# Fitting a helical minibinder to lactoylglutathione lyase

This site on lactoylglutathione lyase poses a mixed chemical problem. Its loops and strands set acidic side chains among aromatic rings, prolines and exposed backbone, so a binder has to cover nonpolar surface while satisfying polar groups that would otherwise interact with water.

Target sequence: MSNLSATNGFVFNHTMLRVKDPQVSLAFYQDVLGMTLLQTKRYPQAEFDLYFLAKLTDEQVANLPTDTAALAAFTFSQPGVLELTHNYGTESDAEFHYHSGNSEPQGFGHICFAVPNLQEAVAWFEQHQVTFKKRPEEGMMKDIAFILDPDGYWIEIVQPNLMG

Starting binder, 70 residues: HPYTAEQRDRARQAREELPRLERILARQLAALAASGGDPEAEIAEILMLIGIIRMNMRNEEEIIARYGQQ

All structures and changes in binding described here are computational predictions, and none has been checked by measurement. Each candidate is made from, and compared with, the best design so far, called the incumbent. Mutations are always in the binder.

## Candidate 1: asparagine at 12 and 24

With asparagine in place of both Arg12 and Ile24, computed binding goes down. Both sit on the first helix, where Arg12 grazes the target's Glu95 and Ile24 rests against its Ala46 and Glu47. An amide may be a poor substitute for that nonpolar contact, but the variant cannot be placed reliably and the two effects cannot be separated. The starting design remains the incumbent.

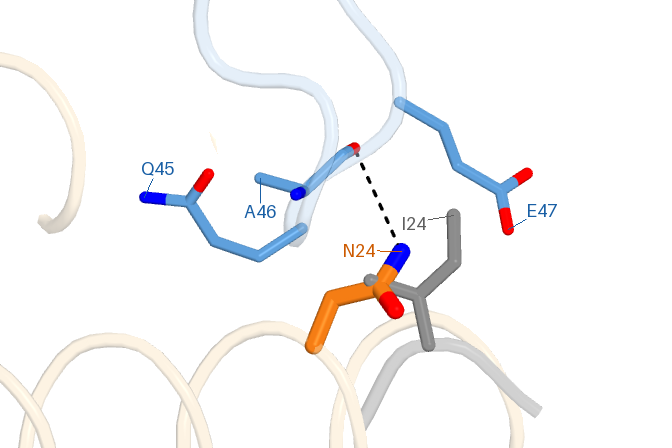
Asparagine (orange) in place of Ile24 (gray), with target residues Gln45, Ala46 and Glu47 in blue. Each close-up shows one of several predicted models, with close polar atoms joined by dashes; the text counts only contacts that most of the models share.

## Candidate 2: aspartate at 6, phenylalanine at 67

The modelled interface deteriorates with aspartate in place of Glu6 and phenylalanine in place of Tyr67. In the incumbent, Glu6 hydrogen-bonds to the target's His99 and Ser103, while Tyr67, on the second helix, lies against its Pro105. Aspartate shortens the reach and phenylalanine removes a hydroxyl. Either could matter, and the new contacts are uncertain.

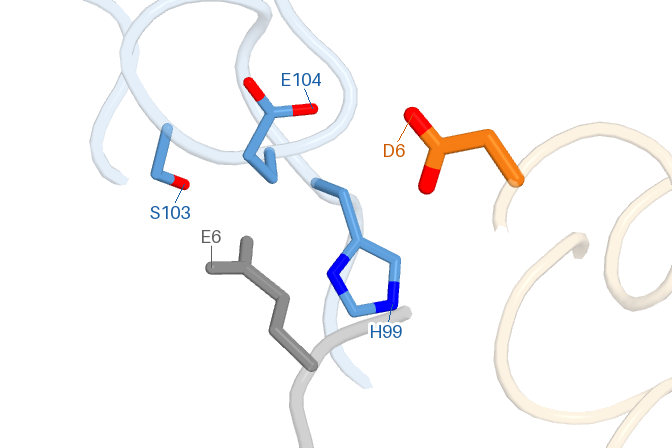
Aspartate in place of Glu6, overlaid on the incumbent's pose near target His99, Ser103 and Glu104.

## Candidate 3: threonine at 24

Threonine in place of Ile24 sends computed binding down. Threonine branches like isoleucine but is smaller and more polar. No dependable complex emerges, but this lone mutation suggests that the target's Ala46 and Glu47 prefer a larger, nonpolar neighbour here.

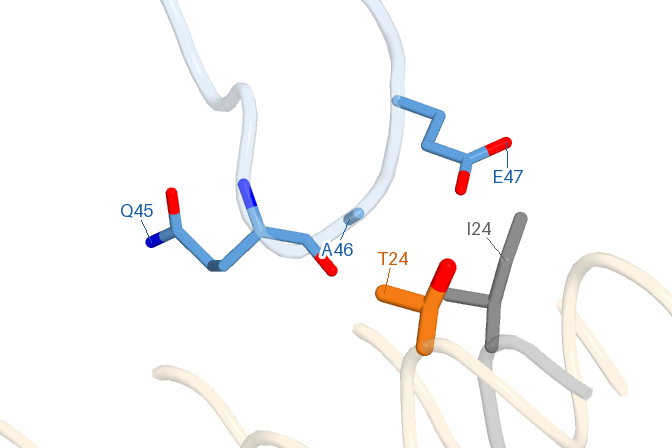
Threonine in place of Ile24, overlaid on the incumbent's pose near target Gln45, Ala46 and Glu47.

## Candidate 4: tryptophan at 56

With tryptophan in place of Asn56, the modelled interface deteriorates. Asn56, on the second helix, only brushes the target's Arg18. Tryptophan can stack with arginine, but its bulk may not fit here, a guess that the variant's uncertain placement leaves untested.

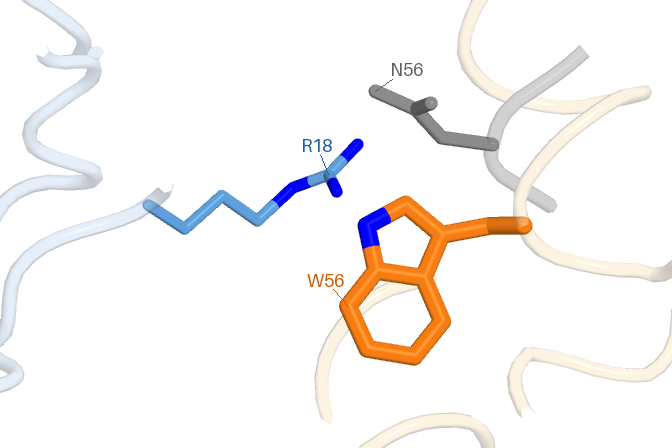
Tryptophan in place of Asn56, overlaid on the incumbent's pose near target Arg18.

## Candidate 5: arginine at 4, tyrosine at 9

This candidate carries arginine in place of Thr4 and tyrosine in place of Asp9, and computed binding goes down. Thr4, in a loop, skims the target's Glu104, and Asp9, on the first helix, skims its His97. These faint contacts do not explain the loss, and the variant has no reliable structure on the target.

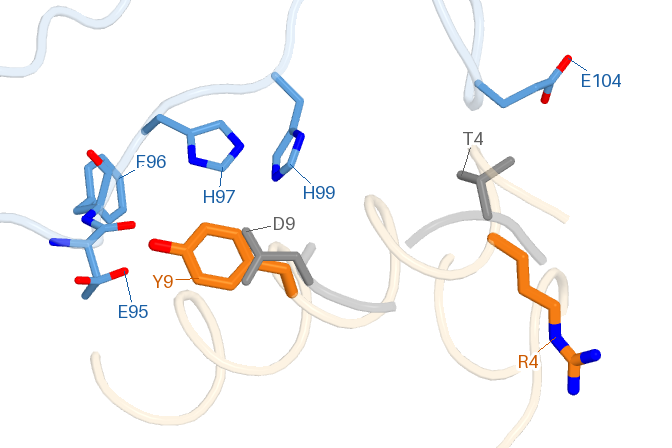
Tyrosine in place of Asp9 and arginine in place of Thr4, overlaid on the incumbent's pose near target Glu95, His97 and Glu104.

## Candidate 6: asparagine at 20, threonine at 45

Computed binding falls with asparagine in place of Arg20 and threonine in place of Glu45. Arg20 holds the target's Glu47 through a salt bridge and a backbone hydrogen bond. The binder's Glu45, on the second helix, touches the target's Tyr43 and hydrogen-bonds to its Gln45. Neutral asparagine cannot keep the salt bridge, a plausible cost, though the variant's position is unresolved and neither mutation is isolated.

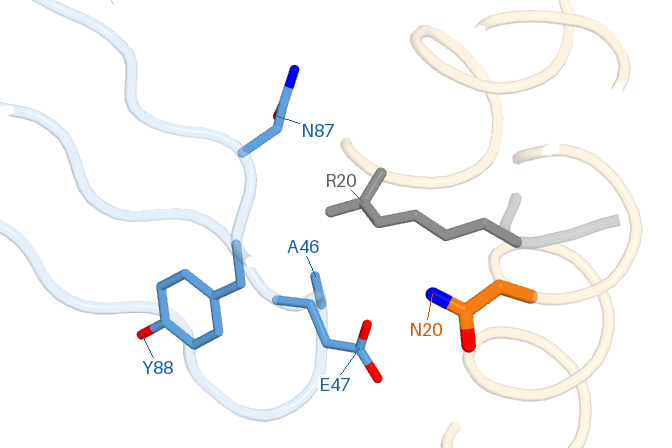
Asparagine in place of Arg20, overlaid on the incumbent's pose near target Glu47, Asn87 and Tyr88.

## Candidate 7: asparagine at 27

Asparagine in place of Arg27 leaves computed binding about level. From the first helix, Arg27 forms a salt bridge with the target's Glu47 and a hydrogen bond to its Gln45 backbone, whereas asparagine makes no lasting contact. Perhaps those bonds only just repay the cost of shedding water. The incumbent keeps Arg27.

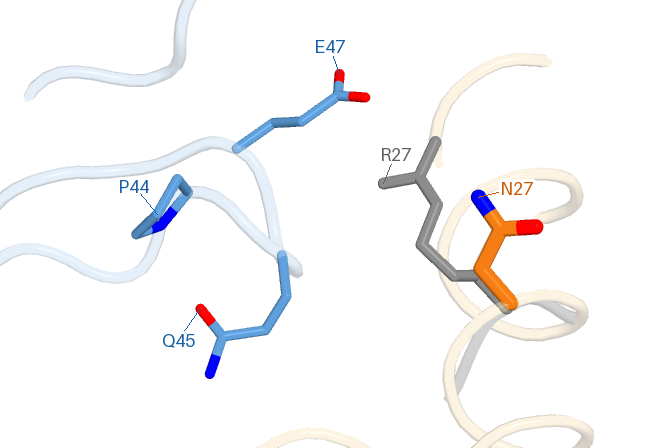
Asparagine in place of Arg27, beside target Pro44, Gln45 and Glu47.

## Candidate 8: valine at 13, threonine at 24

With valine in place of Gln13 and threonine in place of Ile24, the modelled interface deteriorates. Gln13 lies against the target's Phe96 and hydrogen-bonds to its His97 backbone, a bond valine's side chain cannot make. The new geometry is uncertain, and since Thr24 is unfavorable alone, valine's share is unknown.

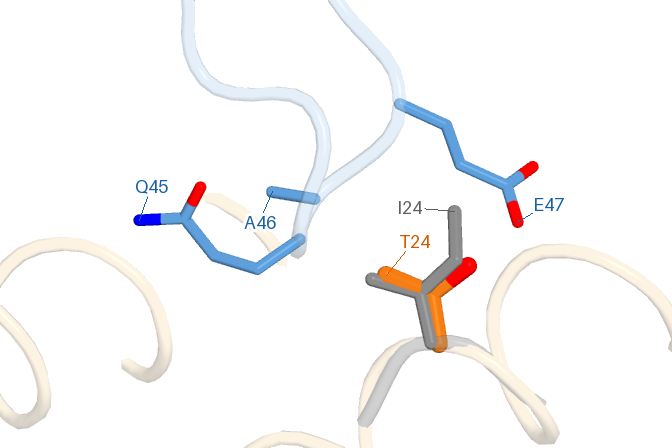
Threonine in place of Ile24, with this variant overlaid on the incumbent's pose near target Gln45, Ala46 and Glu47.

## Candidate 9: isoleucine at 12, serine at 20

Isoleucine in place of Arg12 and serine in place of Arg20 bring computed binding down. The binder gives up positive charges beside the target's Glu95 and Glu47 and finds no clear orientation. Arg20 has the more substantial contacts, making its loss the likelier cause, though only by inference.

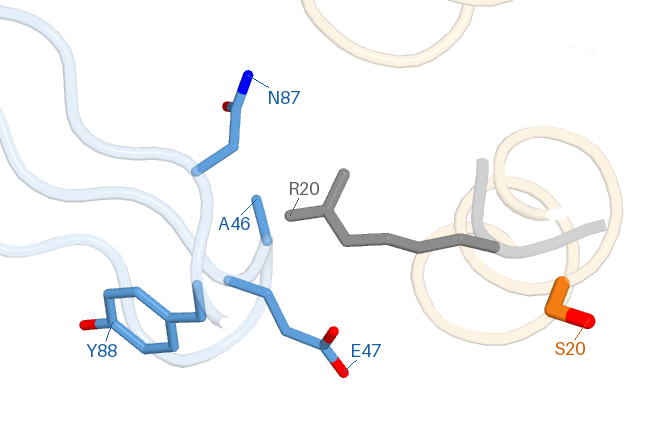
Serine in place of Arg20, overlaid on the incumbent's pose near target Glu47, Asn87 and Tyr88.

## Candidate 10: proline at 20, glutamate at 23

The modelled interface deteriorates with proline in place of Arg20 and glutamate in place of Arg23. Both arginines pair with the target's Glu47. Proline may kink the helix and glutamate may repel that acid, but no trustworthy complex distinguishes these explanations. The starting design is still the incumbent.

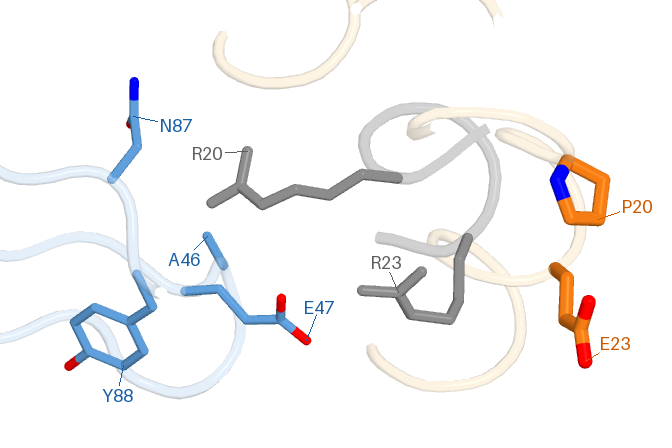
Proline in place of Arg20 and glutamate in place of Arg23, overlaid on the incumbent's pose near target Ala46 and Glu47.

## Candidate 11: tyrosine at 9, lysine at 16

With tyrosine in place of Asp9 and lysine in place of Glu16, computed binding goes up sharply. Where aspartate hardly reaches the target's His97, Tyr9 lies against it and hydrogen-bonds to the backbone of target Glu95 and His97. Lys16 turns a close approach of like charges into a salt bridge with the target's Asp93. The binder's Glu6 also shifts its hydrogen bond from target His99 to His97 and gains contact with target Pro105.

Tyr9 also appears in the unsuccessful candidate 5, which hints that the charge reversal matters, although Arg4 could have masked a benefit there. Both mutations pass into the new incumbent.

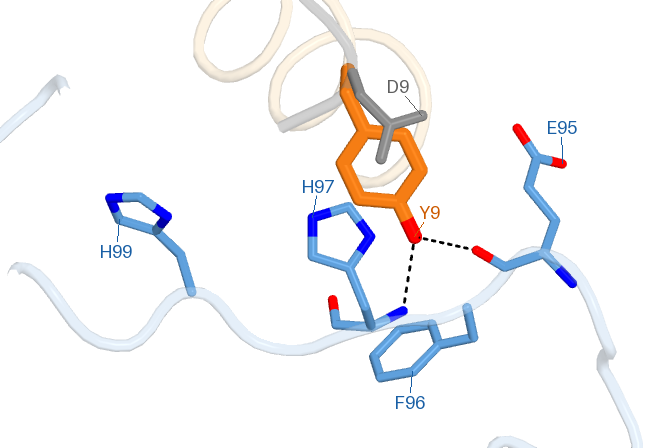
Tyrosine in place of Asp9, beside target Glu95, Phe96, His97 and His99.

## Candidate 12: valine at 9, tyrosine at 45

Valine in place of Tyr9 and tyrosine in place of Glu45 make the modelled interface deteriorate severely. Valine has neither the ring that covers the target's His97 nor a hydroxyl for the nearby backbone. At position 45, a large ring might crowd the target's Tyr43 and Gln45. The complex is too uncertain to apportion the loss, and neither mutation is kept.

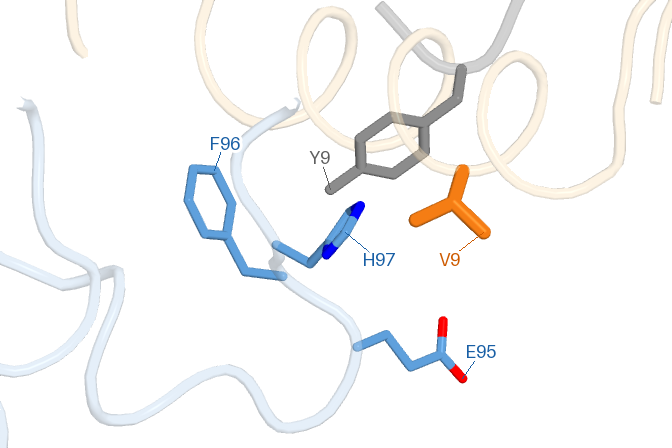
Valine in place of Tyr9, beside target Glu95, Phe96 and His97.

## Candidate 13: tyrosine at 23 and 49

With tyrosine in place of both Arg23 and Leu49, computed binding goes down steeply. Arg23 pairs with the target's Glu47, while Leu49, on the second helix, nestles among its Tyr43, Gln45, Ala46 and Phe48. A lost salt bridge, an overfilled hollow or both could explain why the variant has no settled placement. The incumbent stands.

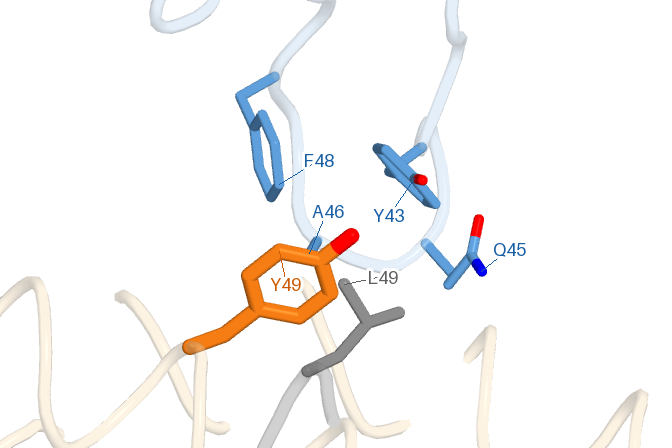
Tyrosine in place of Leu49, overlaid on the incumbent's pose among target Tyr43, Gln45, Ala46 and Phe48.

## Candidate 14: leucine at 10, threonine at 45

This candidate has leucine in place of Arg10 and threonine in place of Glu45, and the modelled interface improves. Arg10 has no stable partner on the target, whereas Leu10 meets the nonpolar ring of its Pro105. Thr45 stays against the target's Tyr43 but gives up the hydrogen bond to its Gln45.

Elsewhere, the binder's Glu6 regains its bond to target His99 and leaves target Pro105, which binder Tyr67 touches again. Tyr9 loses its bond to the target's Glu95 backbone. Covering the proline plausibly drives the gain, but neither mutation is tested alone, and both are carried forward.

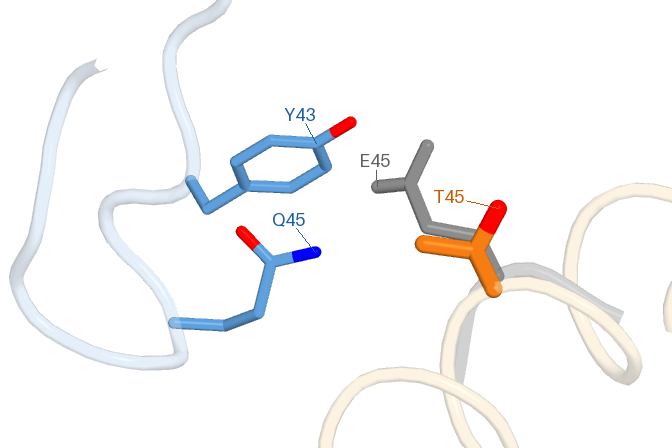
Threonine in place of the binder's Glu45, beside target Tyr43 and Gln45.

## Candidate 15: leucine at 28

Leucine in place of Gln28 sends computed binding up. In the incumbent, this first-helix glutamine simply rests against the target's Gln45, and leucine does the same. New contacts appear on the second helix, where Ile52 meets the target's Phe48 and Ile53 its Ala46. Leucine is easier to bury than an amide and may help both helices settle against the target. This becomes the incumbent.

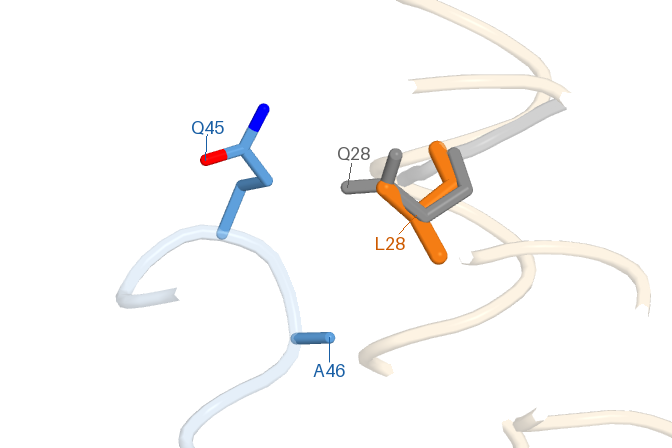
Leucine in place of Gln28, beside target Gln45 and Ala46.

## Candidate 16: leucine at 24, valine at 52

With leucine in place of Ile24 and valine in place of Ile52, the modelled interface deteriorates. Position 24 still touches the target's Ala46 and Glu47, and position 52 its Phe48, so the contacts do not explain the result. Altered branching or a shorter side chain may loosen the fit. Both isoleucines stay.

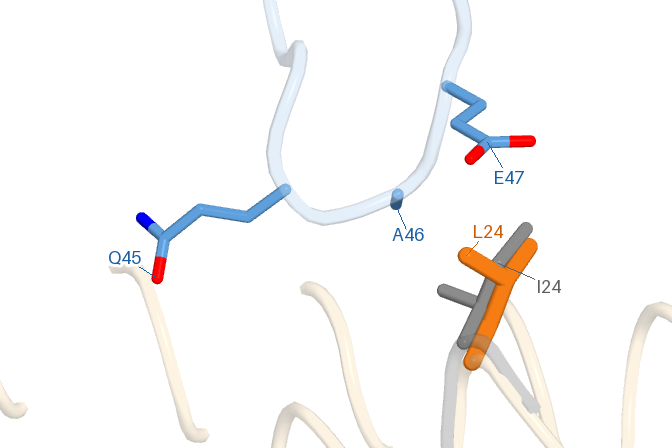
Leucine in place of Ile24, beside target Gln45, Ala46 and Glu47.

## Candidate 17: tryptophan at 67

Tryptophan in place of Tyr67 leaves computed binding essentially unchanged. Either ring lies against the target's Pro105, and an added contact between binder Leu10 and target His99 brings no clear benefit. Tyrosine seems to supply enough surface already, and it is retained.

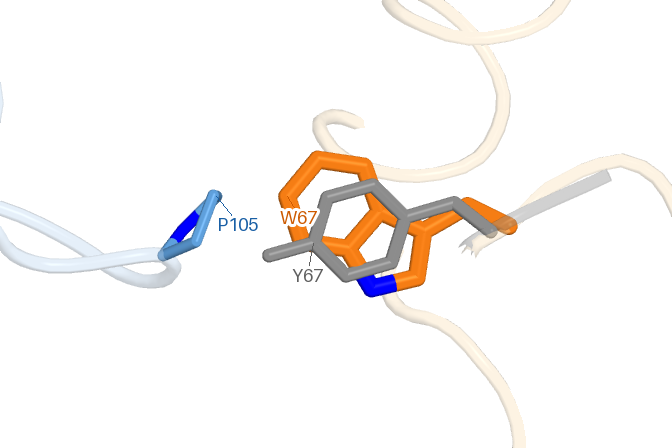
Tryptophan in place of Tyr67, beside target Pro105.

## What this target wants from a binder

The best design is candidate 15, whose predicted binding is far better than that of the start. It carries Tyr9, Leu10, Lys16, Leu28 and Thr45, and its interface is modelled with confidence.

Final sequence: HPYTAEQRYLARQARKELPRLERILARLLAALAASGGDPEAEIATILMLIGIIRMNMRNEEEIIARYGQQ

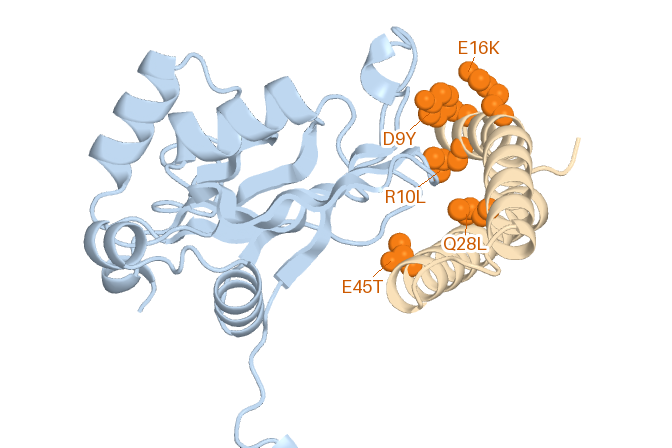
The whole final complex, with the target pale blue, the binder pale orange and side chains that differ from the start as orange spheres.

Early in the first helix, the predictions favor side chains that can both reach and hydrogen-bond: Glu6 for the target's His97 and His99, and aromatic Tyr9 for its His97. The binder's Gln7, Leu10 and Tyr67 cover the target's Pro105, and tryptophan serves about equally at 67. Positive charge is favored opposite the acids, with Lys16 facing target Asp93 and Arg20 facing target Glu47, while Arg27 appears replaceable.

Around the target's Tyr43, Gln45, Ala46 and Phe48, the predictions favor a largely nonpolar face built from Ile24, Leu28, Thr45, Met48, Leu49, Ile52 and Ile53. They argue most directly against a small polar residue at 24 and tryptophan at 56. With less certainty, because the evidence comes from paired mutations, they also disfavor an acid at 16, the loss of Arg20, shorter side chains at 6, 9 or 52, and bulky rings at 45 or 49.